Designing a minibinder against ribosomal protein mL53

A phenylalanine on a loop of the target offers its aromatic ring to a partner. The same site includes a stretch of β-sheet and a helix bearing both nonpolar and charged side chains. The target is large ribosomal subunit protein mL53 from Clupeocephala, and the binder is a 90-residue miniprotein.

Target sequence: MAASRGAVVLKTVKKIIVQFCPFESNVRSTREFLIVVGSEKARATNMNCEVITEVKHDRSEPTIDITFLDGERLLMKGSKLTTQELLSALQTRCSAKDPQAKAGDKK

Starting binder sequence: NFVEEFLNEDFDLSSKEKVEDFVEKAMKTLLRAILKYKKGVSEKYQLRKLDRIDDYFKEAMDNFEEVDLEDIQKKVKEEIKELYDLFMNN

This is the structural model for those sequences.
Amino acid sequence: MAASRGAVVLKTVKKIIVQFCPFESNVRSTREFLIVVGSEKARATNMNCEVITEVKHDRSEPTIDITFLDGERLLMKGSKLTTQELLSALQTRCSAKDPQAKAGDKK
Amino acid sequence: NFVEEFLNEDFDLSSKEKVEDFVEKAMKTLLRAILKYKKGVSEKYQLRKLDRIDDYFKEAMDNFEEVDLEDIQKKVKEEIKELYDLFMNN
């Protein structure tokens, strides 16, 4: 199990919206998540996945809003979760939705 | 382009609110550049740039009456320009 070091796979993801207020102390994991899912390697797994950042003035809680190709939405509140927890939540959902990943992983 | 526009804009840093506006714009610019031009620059290097801008922001806010705010603006822009130049040269 080397999932934490593996490339993030966005195959089943339609759009990721990451929002945060840069002045808040609890935004580090959300910014790190954004850098990872926006990385060249991650984007190469799905060139059509939109990665959008919204930097806010309003001291709002950092959020990560993910829309999958099947229409499911995953909303994560980054203030409570580490970078690794955020990435694991995304990858668990992606694996559950990808028949190829399920077949490969089970074996 | 939006990076060059940011680098050439002269920001008013006459209040703490204006410093916050500048840092927000700087963070937006840096993150948009990372997402658009990301090639040949390590994620650790990118994160260190974000951390340095945070450090300049804290310096400006904690020492607002004493620090050279023009120098802070210049240094933040240099961090962003340095990363941008790496993207354009890779």
């Amino acid at each position: 199990m080397a999932a934490s070091r593996g490339a993030v796979v966005l195959k089943t993801v339609k759009k990721i919206i990451v929002q945060f207020c840069p002045f808040e102390s609890n935004v580090r994991s959300t910014r790190e998540f954004l850098i990872v899912v926006g990385s060249e390697k991650a984007r190469a797994t799905n060139m059509n996945c939109e990665v959008i950042t919204e930097v806010k003035h309003d001291r709002s809680e950092p959020t990560i809003d993910i829309t999958f190709l099947d229409g499911e939405r995953l909303l994560m509140k980054g203030s409570k979760l580490t970078t690794q927890e955020l990435l694991s939540a995304l990858q668990t959902r992606c694996s559950a939705k990808d028949p190829q990943a399920k077949a490969g992983d089970k074996k | 382009n939006f990076v060059e526009e940011f680098l050439n804009e002269d920001f008013d840093l006459s209040s703490k609110e204006k410093v916050e506006d500048f840092v927000e714009k700087a963070m937006k610019t840096l993150l948009r550049a990372i997402l658009k031009y990301k090639k040949g620059v390590s994620e650790k290097y990118q994160l260190r740039k974000l951390d340095r801008i945070d450090d300049y922001f804290k310096e400006a806010m904690d020492n607002f009456e004493e620090v050279d705010l023009e120098d802070i603006q210049k240094k933040v822009k240099e961090e962003i320009k340095e990363l941008y130049d790496l993207f354009m040269n890779n």

The binder meets the target with its second and third helices and the loop between them. Each trial makes one swap in the template, meaning the best design so far. All structures and binding effects here are model predictions, and experiments might show something different.

1. Binder Lys38, in the connecting loop, touches target Gly38 and Ser39 and is swapped to Ile. The predicted outcome for engagement of the target is a loss. The variant cannot be placed reliably, so its contacts are unknown. A stiff, β-branched side chain may suit this loop poorly. Lys38 stays.

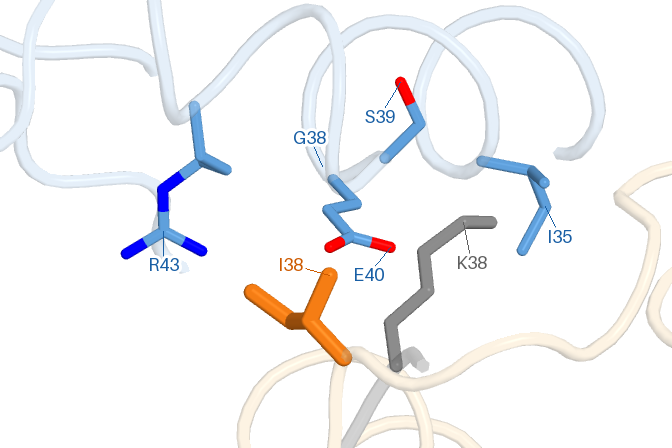
Binder Lys38 to Ile, with the old side chain gray, the new one orange, and target Ile35, Gly38, Ser39, Glu40 and Arg43 blue. Throughout, dashed lines are the polar contacts of just the one model drawn; the discussion ignores those that don't recur across predictions.

2. Binder Asp51 to Tyr replaces a helix 3 residue that forms a salt bridge with target Arg28. The variant is predicted to bind less tightly than the template. No dependable arrangement of the complex emerges, but trading a small acid for a bulky neutral ring plausibly costs the charge pairing. Asp51 is kept.

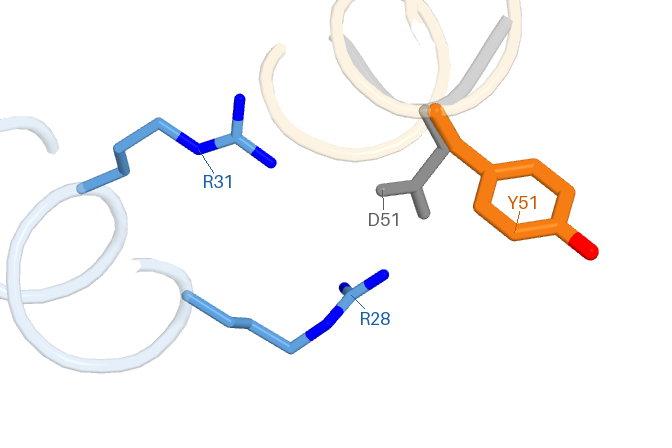
Binder Asp51 to Tyr, laid onto the earlier design's pose, with target Arg28 and Arg31.

3. The change is binder Glu43 to Arg, in helix 3, where Glu rests against target Ile35 and Ser39. The modelled hold on the target is neither clearly tighter nor looser. Arg keeps target Ile35 and exchanges Ser39 for Val36. Elsewhere, binder Met27 gains target Phe20 and Val55, while binder Leu35 loses target Thr53. The sign of the charge seems to matter little here, and the template stands.

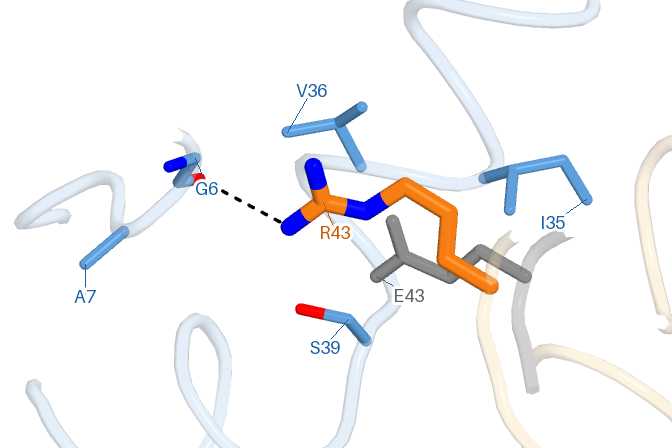
Binder Glu43 to Arg, with target Ile35, Val36 and Ser39 among the residues drawn.

4. Binder Glu43 to Asp shortens the same acid beside target Ile35 and Ser39. Predicted affinity is roughly at parity with the template. Asp touches only target Ile35, and binder Glu20 picks up target His57. The reach to Ser39 appears dispensable in this template, which stays as it is.

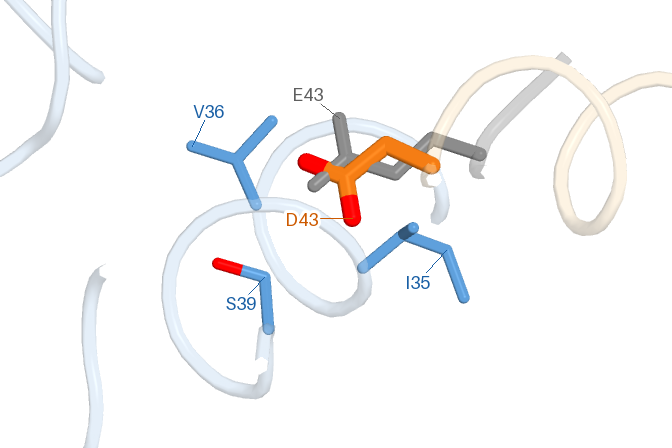
Binder Glu43 to Asp, beside target Ile35, Val36 and Ser39.

5. The binder is altered by Leu31 to Ile, in helix 2, where Leu contacts target Phe20 and Leu34. Its computed grip stays about as it was. Ile meets the same partners, although binder Leu35 loses target Thr53. This nonpolar patch seems to accept either isomer, and Leu31 remains.

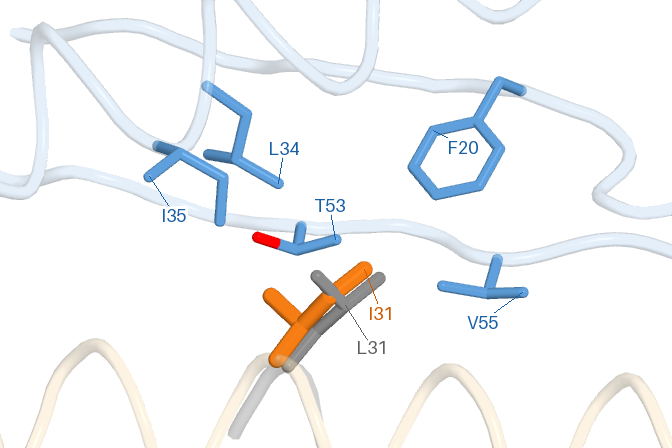
Binder Leu31 to Ile, with target Phe20, Leu34, Ile35, Thr53 and Val55.

6. Binder Leu35, in helix 2, lies against target Leu34 and Thr53, and its backbone hydrogen-bonds to target Arg43. With Leu35 to Tyr, the binder is expected to bind less avidly. Its position on the target becomes uncertain, perhaps because the ring is too large for the space that Leu fills. The swap is dropped.

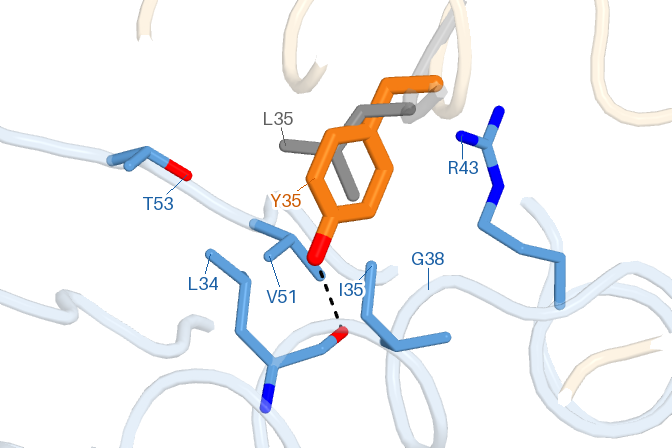
Binder Leu35 to Tyr, among target Leu34, Ile35, Gly38, Arg43, Val51 and Thr53.

7. Binder Glu24 to Tyr changes a helix 2 residue that touches target Pro22, Val55 and His57 and hydrogen-bonds to that histidine. The predicted outcome for engagement is a large improvement. Tyr gives up the hydrogen bond but keeps those neighbours and adds target Phe23, the loop phenylalanine. Binder Met27 and Ile53 also reach Phe23, and binder Asp51 gains a salt bridge to target Arg31, while binder Glu20 and Leu31 lose target Phe23 and Leu34, respectively. A broad ring probably covers this largely nonpolar surface better than a carboxylate does. Tyr24 enters the template.

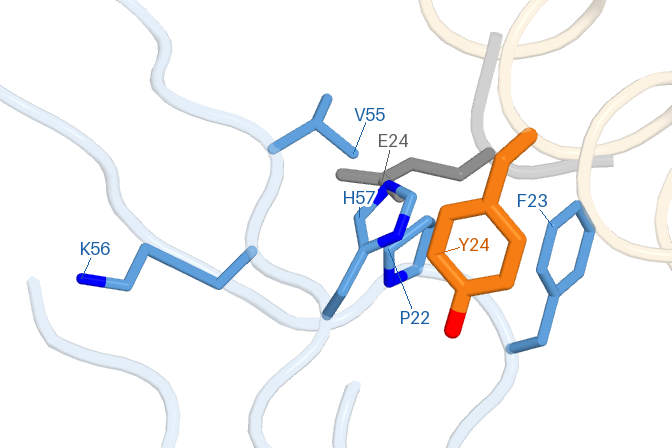
Binder Glu24 to Tyr, with target Pro22, Phe23, Val55, Lys56 and His57.

8. Binder Met27, in helix 2, now sits against target Pro22 and Phe23 and is swapped to His. The modelled complex is far less tight than the template's. His keeps Pro22 and hydrogen-bonds to target Arg31, but it loses Phe23, as do binder Ile53 and Asp54. The new polar bond apparently cannot repay the lost packing around the ring. Met27 stays.

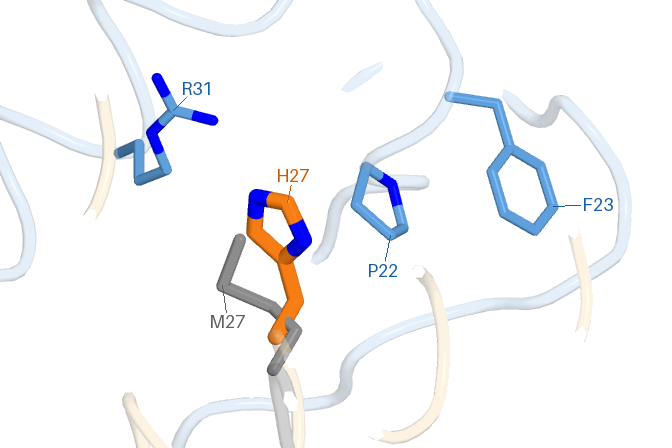
Binder Met27 to His, with target Pro22, Phe23 and Arg31.

9. The change is binder Leu35 to Asp, at the position touching target Leu34 and Thr53. The predicted effect is a looser hold. Asp exchanges those contacts for a salt bridge with target Arg43, and binder Met27, Ile53 and Asp54 come away from target Phe23. A carboxylate is costly to remove from water, so nonpolar packing is probably worth more here than the ion pair. Leu35 is retained.

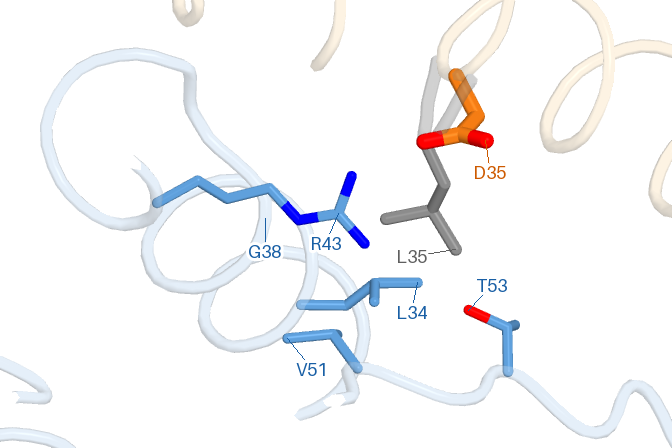
Binder Leu35 to Asp, with target Leu34, Gly38, Arg43, Val51 and Thr53.

10. Binder Met27 to Leu puts a branched nonpolar side chain where Met touches target Pro22 and Phe23. The variant shows a large loss of predicted affinity. Leu reaches only Pro22, and binder Ile53 and Asp54 lose Phe23, though binder Tyr24 gains a hydrogen bond to the backbone of target Val55. Hydrophobicity alone seems insufficient without the length and flexibility of Met. The template is unchanged.

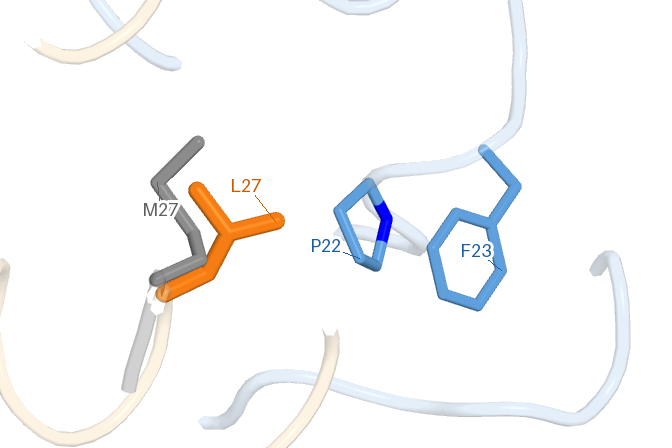
Binder Met27 to Leu, beside target Pro22 and Phe23.

11. The binder is altered by Tyr24 to Gln, where the ring spans target Pro22, Phe23, Val55 and His57. Its computed grip is greatly loosened. Gln touches Phe23 and hydrogen-bonds to His57 but misses Pro22 and Val55, and binder Met27, Ile53 and Asp54 lose Phe23. Both Glu and Gln bond to the histidine and both trail Tyr, suggesting that aromatic surface matters more than that bond. Tyr24 stays.

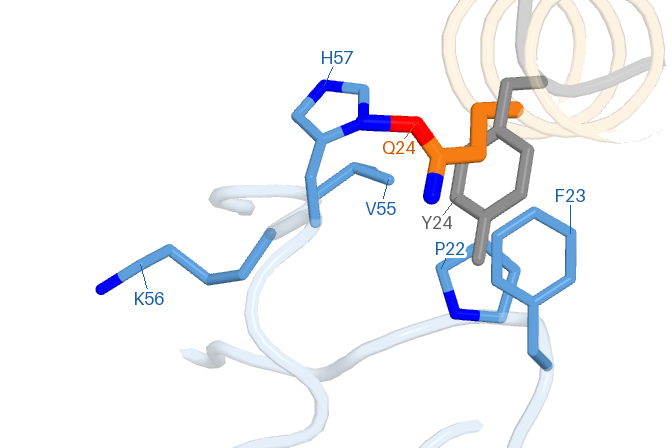
Binder Tyr24 to Gln, with target Pro22, Phe23, Val55, Lys56 and His57.

12. Binder Lys39, in the loop, only grazes target Glu40. With Lys39 to Gly, the binder is expected to bind far less avidly. Gly also just brushes Glu40. Among other shifts, binder Met27 loses target Phe23, and binder Asp51 loses its bridge to target Arg31. The local contacts do not explain so large an effect, though added loop flexibility or lost attraction to Glu40 might. Lys39 is kept.

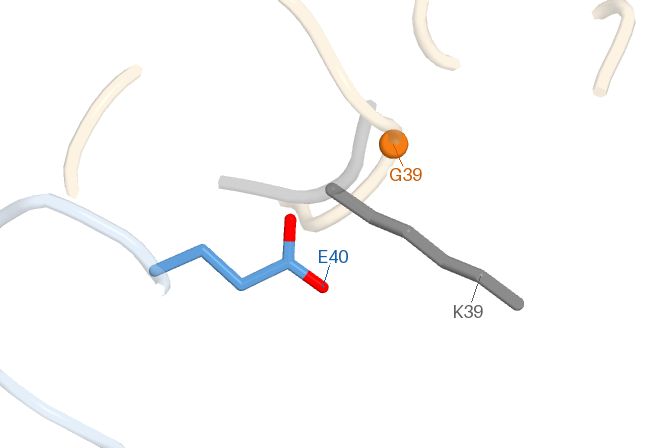
Binder Lys39 to Gly, near target Glu40.

13. Binder Leu35 to Ser puts a small polar group where Leu meets target Leu34 and Thr53. The predicted outcome for engagement is a loss. Ser finds no lasting partner, and binder Tyr24, Met27 and Ile53 lose target Phe23. Taken with Tyr and Asp, this suggests that the position needs a medium-sized nonpolar side chain. The template keeps Leu35.

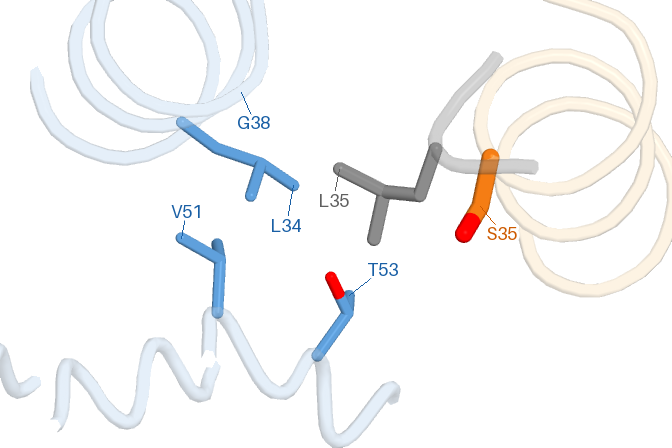
Binder Leu35 to Ser, with target Leu34, Gly38, Val51 and Thr53.

14. Binder Phe57, in helix 3, leans on target Phe23 and is swapped to Asp. The variant is predicted to bind far less tightly than the template. It has no trustworthy placement on the target. The likely cost is that a ring-to-ring contact gives way to a charge beside a nonpolar group. The swap is discarded.

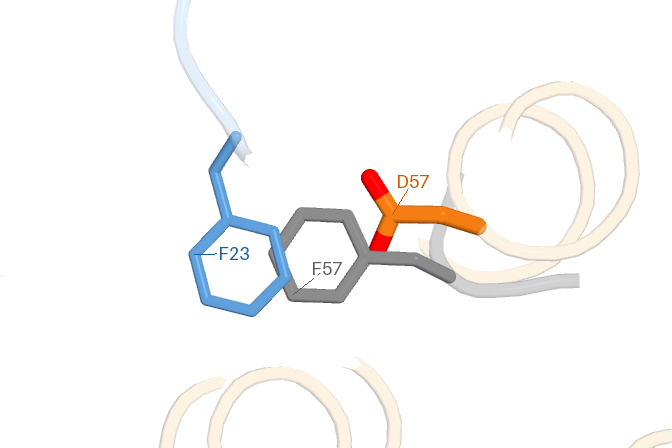
Binder Phe57 to Asp, with target Phe23.

15. The change is binder Phe57 to Tyr, adding a hydroxyl to the ring that meets target Phe23. The modelled hold is tighter. Tyr keeps the same partner and shows no new one, so the contacts leave the gain unexplained. The hydroxyl may give the ring an edge better suited to water while preserving aromatic packing. Tyr57 joins Tyr24 in the template.

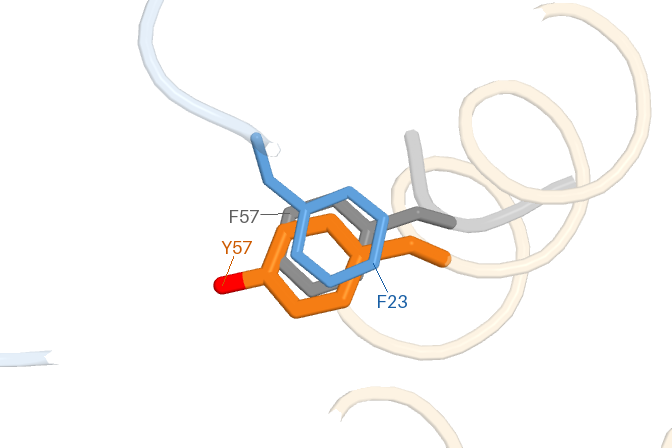
Binder Phe57 to Tyr, with target Phe23.

16. Binder Glu43 to Asn replaces an acid that touches target Ile35 and Ser39 and, in this template, hydrogen-bonds to that serine. The result is a loss of predicted affinity. Asn retains only Ile35. The missing bond may contribute, but Arg and Asp gave up Ser39 without penalty in the starting template, so the absence of charge or the changed background may also matter. Glu43 stays.

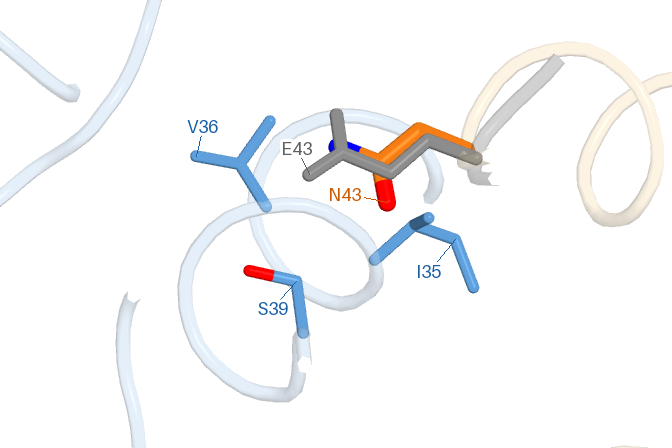
Binder Glu43 to Asn, beside target Ile35, Val36 and Ser39.

17. The binder is altered by Lys38 to Gly, where Lys now contacts target Glu40 and Arg43, close to the arginine's positive charge. Its predicted grip is tightened. The Gly backbone hydrogen-bonds to Arg43, and binder Leu35 gains contact with target Gly38. Relief of charge repulsion probably helps. Since Ile also removed the charge, in an earlier template, and fared worse, the small size or backbone freedom of Gly likely counts too. The swap is carried forward.

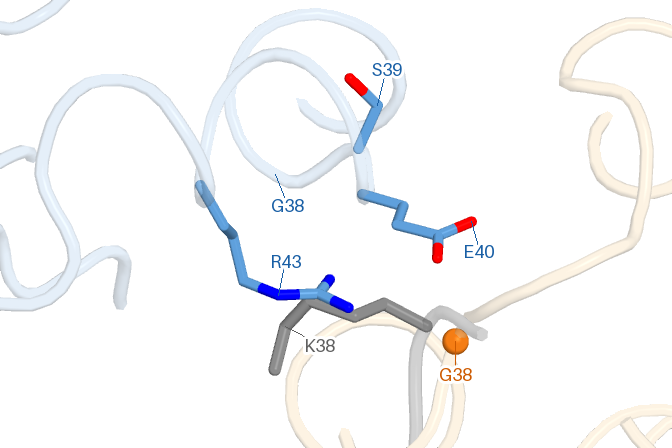
Binder Lys38 to Gly, with target Gly38, Ser39, Glu40 and Arg43.

18. Binder Met27 still touches target Pro22 and Phe23. With Met27 to Gln, a polar side chain of similar length, the binder is expected to bind far less avidly. Like His and Leu, Gln keeps Pro22 and loses Phe23. Binder Asp54 gains a salt bridge to target Arg31, but binder Leu35, Glu43 and Leu50 each shed packing. The position seems to need both reach and nonpolar character, and Met27 remains.

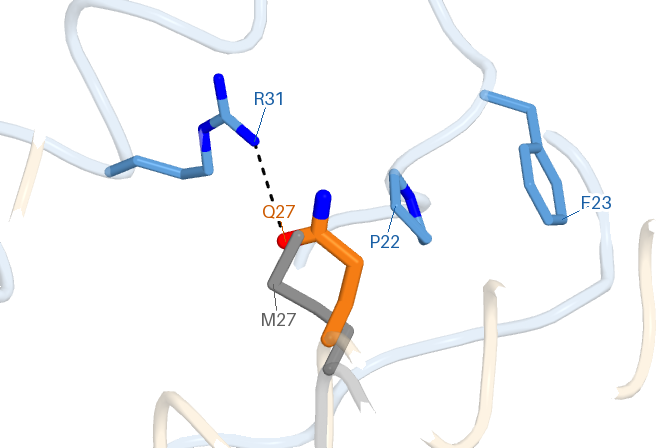
Binder Met27 to Gln, with target Pro22, Phe23 and Arg31.

The best design overall is the template from trial 17, carrying Glu24 to Tyr, Lys38 to Gly and Phe57 to Tyr. It is predicted to bind far better than the start, and its interface is modelled with confidence.

Final binder sequence: NFVEEFLNEDFDLSSKEKVEDFVYKAMKTLLRAILKYGKGVSEKYQLRKLDRIDDYYKEAMDNFEEVDLEDIQKKVKEEIKELYDLFMNN

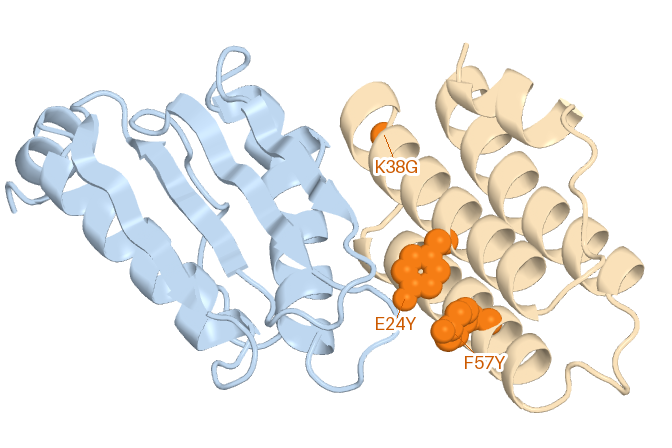
The whole final complex, with the target pale blue, the binder pale orange, and the side chains that differ from the start as orange spheres.

Above all, the predictions favor a binder that surrounds target Phe23. That calls for Tyr at binder position 24, extending over target Pro22, Val55 and His57, for Met at binder position 27, and for an aromatic ring at 57, preferably Tyr. Binder Val23, Ile53 and Asp54 complete the enclosure.

Further along, they favor medium-sized aliphatic side chains: Leu or Ile at binder position 31, facing target Phe20, and Leu at binder position 35, between the target's helix and sheet. Binder Ile34, Leu47 and Leu50 cover target Ile35, though no trial varies them. Binder Asp51 pairs with target Arg28 and Arg31, and binder position 43 tolerates either charge in the starting template. The binder's loop does best with Gly at 38, its backbone bonded to target Arg43, and Lys at 39, beside target Glu40.

In the binder, the predictions argue against Glu or Gln at 24, His, Leu or Gln at 27, small polar or bulky aromatic residues at 35, Ile at 38, Gly at 39, Asn at 43, Tyr at 51 and Asp at 57. More broadly, they disfavor buying a hydrogen bond or salt bridge at the cost of nonpolar packing, especially around target Phe23.